# Changing a minibinder against a bacterial mannose-6-phosphate isomerase domain protein

The target is a bacterial mannose-6-phosphate isomerase type II C-terminal domain-containing protein: MASHLHKTEIKPKPWGSEIWFAHTEKYAGKILEIKKGHRYSLQYHEKKHETQYIFSGKAKFTYGTDKDHLQEKILNQGDKIDIHPYTIHRLEALQDTLVFEVSTQELEDVIKLEDDYGRSGKGNNSKMDKKLSIKTNLTKKK

The starting binder has 80 residues: GLSREERIRDFAELFAEVMLEQIREELAEENGEDGEVSDEEVLEEVLEDLANSEFFRPYQEFKEAAVDVLPDVQRRMRAQ

This is the structural model for those sequences.
Amino acid sequence: MASHLHKTEIKPKPWGSEIWFAHTEKYAGKILEIKKGHRYSLQYHEKKHETQYIFSGKAKFTYGTDKDHLQEKILNQGDKIDIHPYTIHRLEALQDTLVFEVSTQELEDVIKLEDDYGRSGKGNNSKMDKKLSIKTNLTKKK
Amino acid sequence: GLSREERIRDFAELFAEVMLEQIREELAEENGEDGEVSDEEVLEEVLEDLANSEFFRPYQEFKEAAVDVLPDVQRRMRAQ
Repeated sequence: MASHLHKTEIKPKPWGSEIWFAHTEKYAGKILEIKKGHRYSLQYHEKKHETQYIFSGKAKFTYGTDKDHLQEKILNQGDKIDIHPYTIHRLEALQDTLVFEVSTQELEDVIKLEDDYGRSGKGNNSKMDKKLSIKTNLTKKK
Repeated sequence: GLSREERIRDFAELFAEVMLEQIREELAEENGEDGEVSDEEVLEEVLEDLANSEFFRPYQEFKEAAVDVLPDVQRRMRAQ
């Protein structure tokens, strides 16, 4: 990497990690590493429009506009899903999965309806994510 | 299954679509009056963003793929 001004920091998450490799005033790009058996929160965005592409791995994608009537779809390597504002969604890694994401710029725009790690609510909390990632990291999975 | 190169190209095309759309909107806002922007202006601005972006350094192959696909993606978006 270039000097620390390159700023493609790995952001720890209790389910794995994120890399924000682009974030301008208009668009963003992220890589999500989701460990087998983990999933990000059940969530939606008020403004952010995104596409998630399965670069490697396999995942179960849950989605819908009504929390009581969600659908599920298996996504394999090479599959993609376009996520519009207000679409409720969650992705569970059935294998270690790399998700490449491109979106509009609103990376803090998230409302978490359910979360396996106690993070439900509006927005992101980097300090909470870091603390939780240390706890899940303690499960040297063997 | 798709090769790694094919998957990089797939994502580069998705990223190119978002960059082209969002940069067109930005330039249209800057032009103000009628909001029209030429394809050439948009492409030039996106290429400049890619050339100057430190964000893409660890992912140089995505940058190279995006540069390669941009003109075709832009033409495809016009046809839609």

The site is a face of beta strands, where the target's F21, Y27, Y53, F55, F100 and V102 form a largely hydrophobic surface bordered by K26. The binder lays its first helix across it, with later aromatic residues alongside. All structures and outcomes here are predictions, with no binding measurements behind them.

## Round 1: F15A+E29R

Q: What does F15A+E29R do to the first helix?

A: The pair comes out behind in the prediction. Alanine keeps the target's V102 but loses F21 and Y27, arginine gives up a salt bridge to target K26, and the binder shifts. Either change could be responsible.

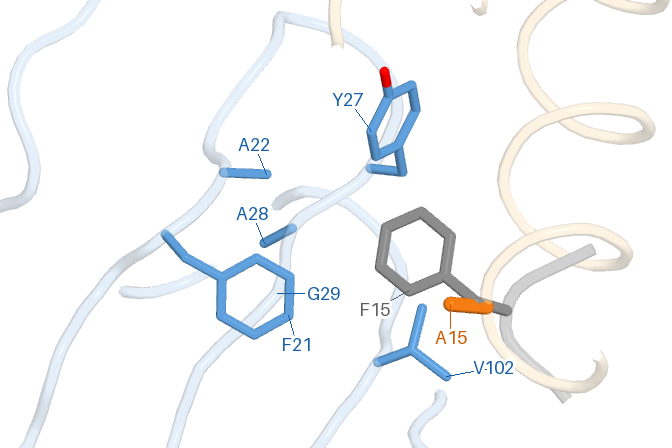
F15A near target F21, Y27 and V102, with the old side chain gray, the new one orange and the target's residues blue. Throughout, dashed lines are the polar contacts of just the one model drawn; the text counts only contacts that most of the models share.

## Round 2: R7L+S53M

Q: How does the more hydrophobic R7L+S53M fare?

A: It is predicted to bind more tightly, and both changes stay. Leucine still lies against target Y53, F55 and Q77, without arginine's hydrogen bond to the F55 backbone. Where serine made no lasting contact, methionine reaches target H6, A22 and Y27. Extra burial may help, though neither change is tested alone.

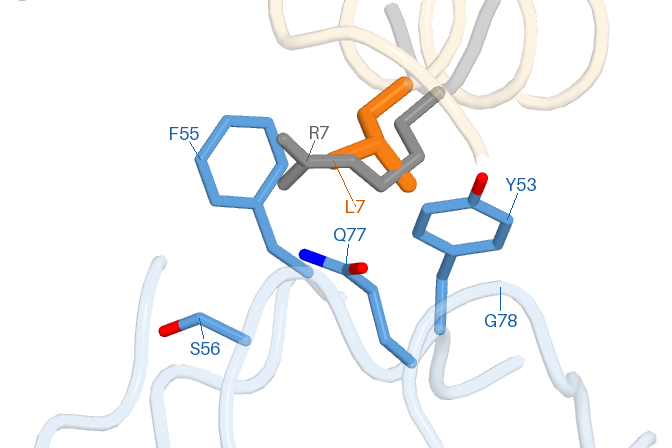
R7L beside target Y53, F55 and Q77.

## Round 3: V18M

Q: What about a longer side chain, V18M?

A: This is a better predicted binder and becomes the best design so far. Methionine keeps valine's contact with target V102 and extends to S103, probably filling space that valine cannot reach.

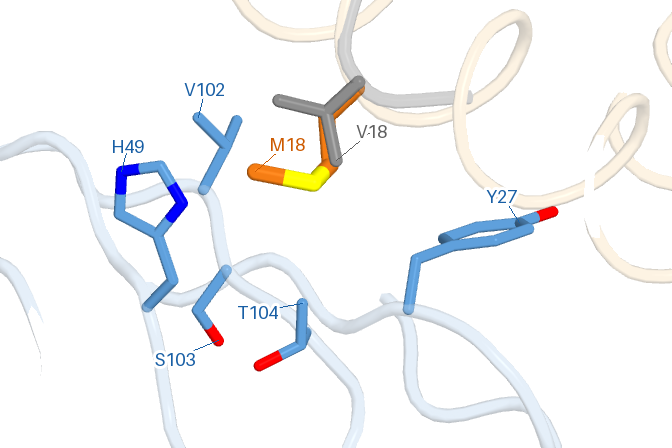
V18M with target V102, S103 and T104.

## Round 4: L7P+D10H

Q: What follows from L7P+D10H?

A: Predicted binding is far weaker, and the binder cannot be placed reliably. Its L7 and D10 both met target Y53. Proline may disrupt the helix, but histidine could share the blame.

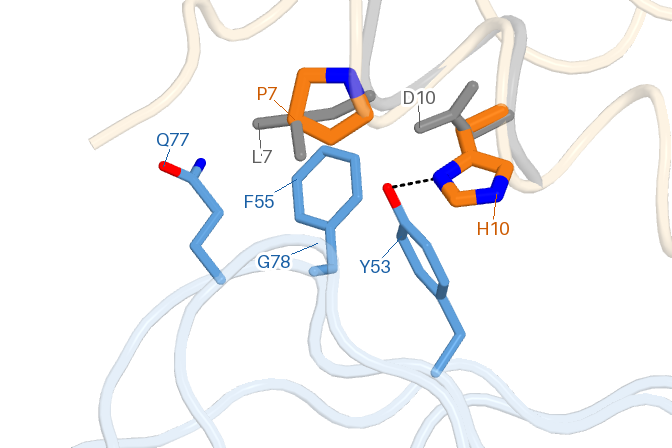
L7P+D10H near target Y53, F55 and Q77.

## Round 5: D10N

Q: Does removing a charge with D10N matter?

A: The prediction is about level, so aspartate stays. Asparagine still touches target Y53 without aspartate's hydrogen bond, while the binder's L7 trades packing against that tyrosine for a backbone hydrogen bond. The charge seems dispensable.

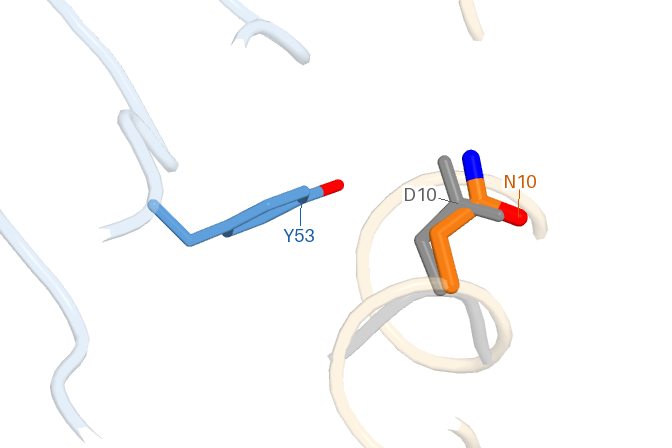
D10N next to target Y53.

## Round 6: M19R

Q: How does M19R compare?

A: It falls far behind in the prediction, with no dependable bound arrangement. Methionine rests on target Y27, and arginine probably brings a charge where shedding water is costly.

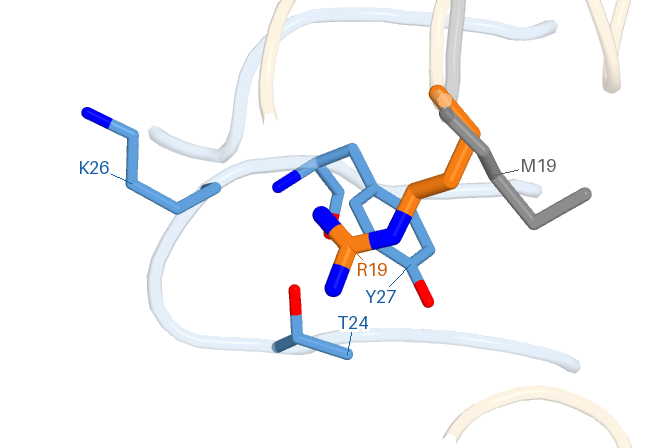
M19R laid onto the earlier design's pose, near target T24, K26 and Y27.

## Round 7: E26R

Q: What happens when E26R reverses a charge?

A: The change is predicted to stabilize the complex and is kept. Glutamate touched target M1 and K26; arginine retains K26, which now forms a salt bridge with the binder's E25. Some contacts elsewhere disappear, so a better arrangement of charges is only a possible explanation.

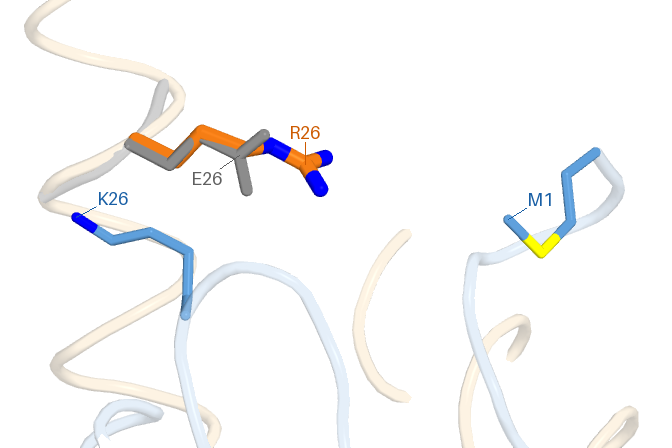
E26R with target M1 and K26.

## Round 8: L2V

Q: And L2V, near the binder's tip?

A: It is inferior by the score. Leucine grazes target Y53, Q77 and G78, whereas valine grazes only Q77. Such faint contacts explain little.

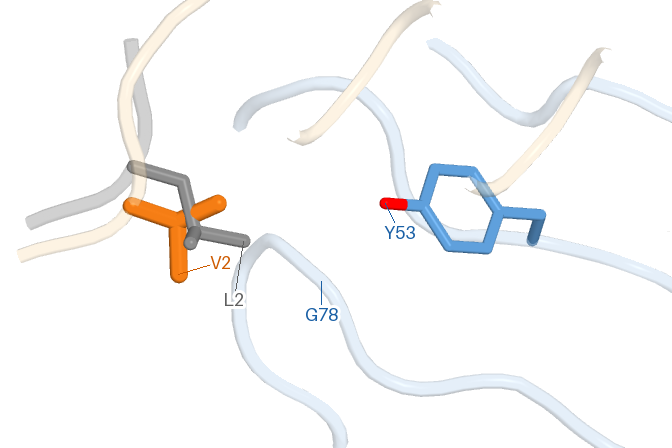
L2V near target Y53 and G78.

## Round 9: F15A+N52A

Q: Where does F15A+N52A land?

A: Far behind in the prediction. The binder's A15 merely brushes target V102, leaving the F21 and Y27 contacts behind. Binder position 52 only skims the target before and after, which casts suspicion on the missing ring.

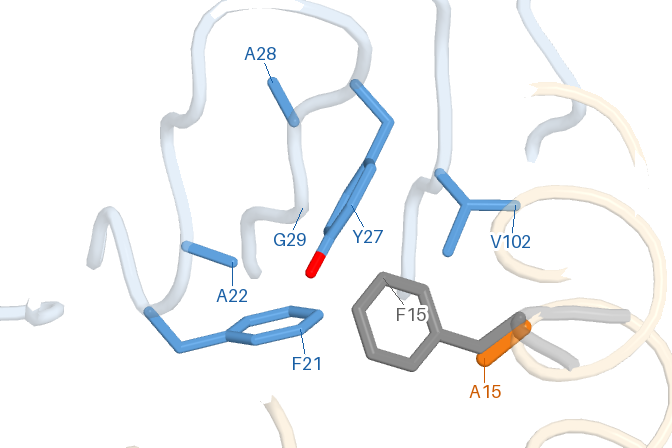
F15A facing target F21, Y27 and V102.

## Round 10: Q22G

Q: What is the effect of Q22G?

A: The result is a poorer predicted binder. Glutamine lies against target K26 and Y27, while glycine hardly reaches K26. Lost packing and a floppier helix could both contribute.

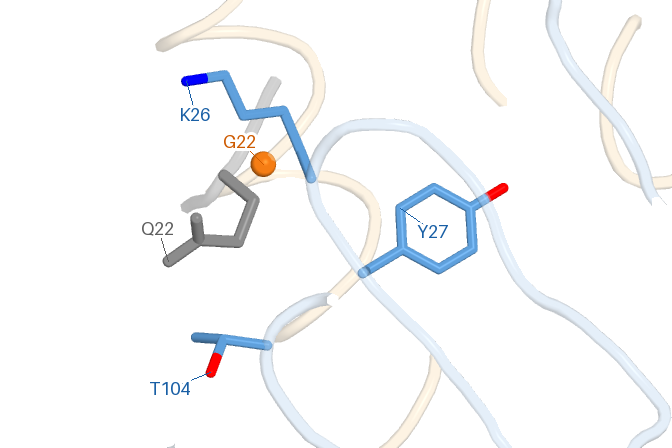
Q22G beside target K26 and Y27.

## Round 11: F15A

Q: What does F15A do alone?

A: It is predicted to bind much more weakly. Packing against target F21 and Y27 vanishes again, and V102 is scarcely touched. This isolates the phenylalanine, whose ring appears to anchor the helix among the target's aromatics.

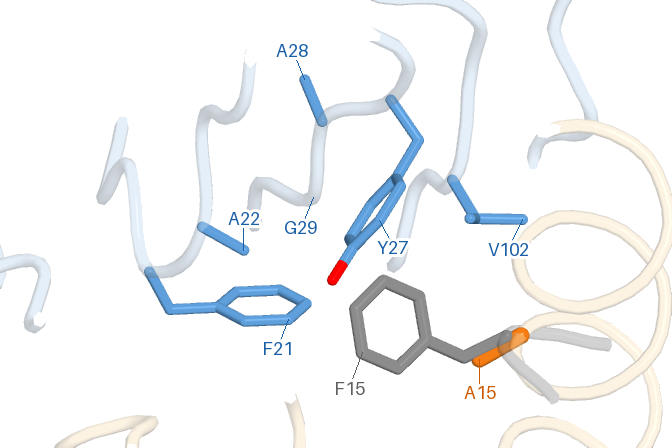
F15A among target F21, A22, Y27 and V102.

## Round 12: Q22E

Q: How does swapping amide for acid with Q22E turn out?

A: It is far inferior by the score. Glutamate preserves the packing against target K26 and Y27 and adds a salt bridge to K26, so the contacts do not explain the result.

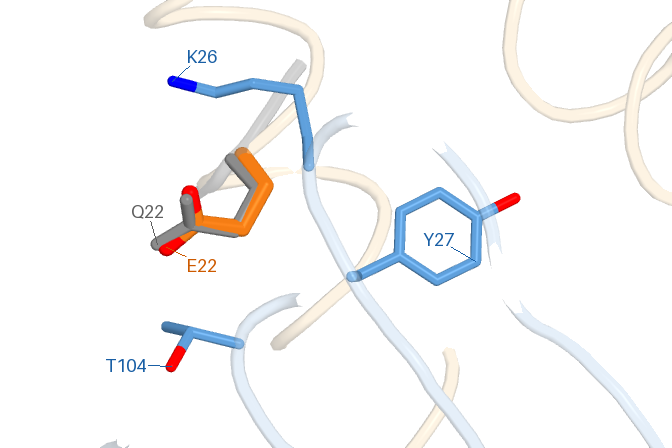
Q22E with target K26, Y27 and T104.

## Round 13: M19E

Q: What about a negative charge through M19E?

A: This is predicted to destabilize the complex greatly, leaving no trustworthy placement. With both charges faring badly, the spot against target Y27 seems to need a nonpolar side chain.

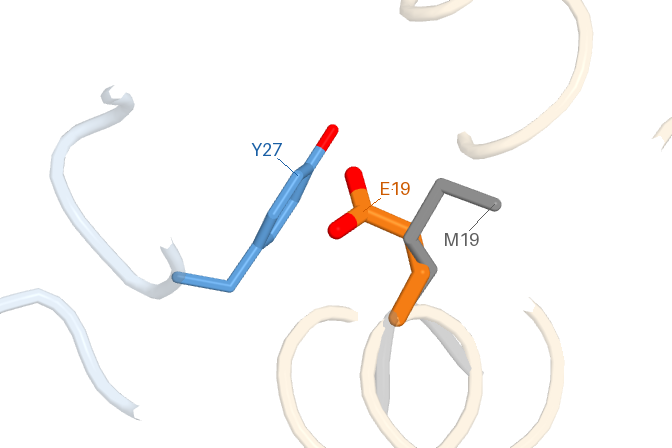
M19E laid onto the earlier design's pose, beside target Y27.

## Round 14: D10V

Q: How does D10V fare?

A: It is a much poorer predicted binder, whose position on the target is uncertain. Aspartate hydrogen-bonds to target Y53, but asparagine does about as well without that bond. Valine's lack of polarity or its poor fit in helices is a likelier cause.

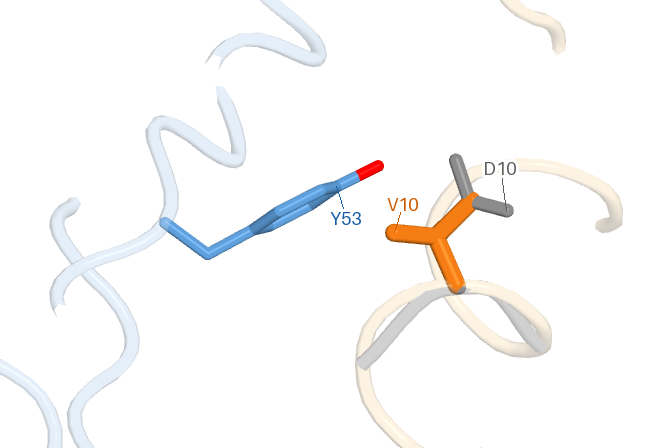
D10V laid onto the earlier design's pose, next to target Y53.

## Round 15: I23M

Q: What comes of the conservative change I23M?

A: Predicted binding weakens. Isoleucine sits against target Y27, whereas methionine finds no consistent partner, suggesting that shape matters here as well as hydrophobicity.

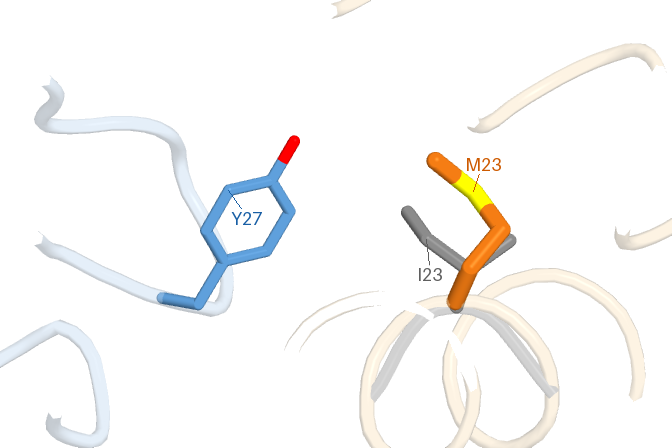
I23M near target Y27.

## Round 16: M53W

Q: What does M53W do in the binder's loop?

A: The prediction puts it far behind. Methionine contacts target L5, A22 and Y27; tryptophan instead meets H6, F21 and A22. The salt bridge from binder E25 to target K26 also goes. The rigid ring may be too bulky to sit as methionine does.

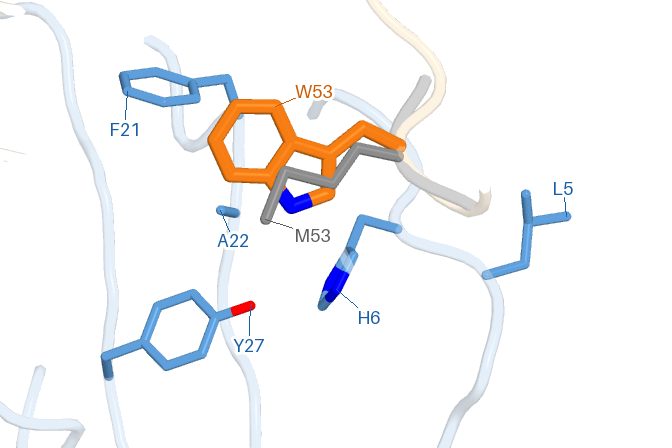
M53W among target L5, H6, F21, A22 and Y27.

## Round 17: P58E

Q: How does P58E, in the third helix, compare?

A: It comes out ahead in the prediction and is kept. Neither residue holds a target contact, so the effect is probably indirect, perhaps through a more relaxed helix. Binder F15 gains target A22, binder M18 gains target Y27, and binder N52 regains a backbone hydrogen bond with target H6, although binder F11 loses some packing.

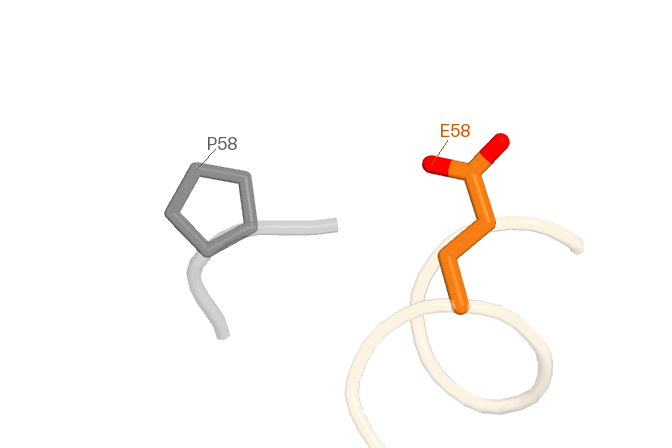
P58E, with the old binder laid onto the new pose and no target residue close enough to draw.

## What this target wants from a binder

The best design overall carries R7L+V18M+E26R+S53M+P58E and is predicted to bind far more tightly than the start: GLSREELIRDFAELFAEMMLEQIRERLAEENGEDGEVSDEEVLEEVLEDLANMEFFREYQEFKEAAVDVLPDVQRRMRAQ

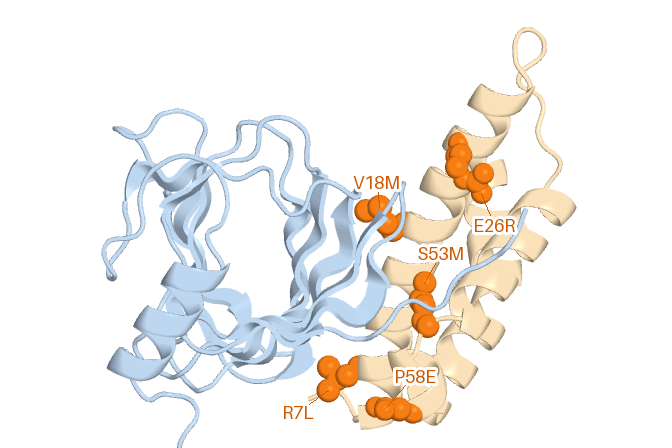
The final complex, with the target pale blue, the binder pale orange and side chains that differ from the start as orange spheres.

The predictions favor a hydrophobic helix face across the target's strands. On the binder, that means an aromatic ring at 15, methionine's reach at 18, a nonpolar residue at 19 and isoleucine's shape at 23, alongside L7, F11 and L14. Flexible M53 adds packing against target A22 and Y27, while the neighboring backbone pairs with target H6.

Around this core, they favor aspartate or asparagine at binder position 10, neutral glutamine at 22, glutamate over proline at 58, and arginine at 26, which ends up in a salt bridge with the target's E25. They argue against shrinking binder residue 15, charging 19, or placing valine at 10 or tryptophan at 53. An acid at 22 is also disfavored, even though it forms a salt bridge.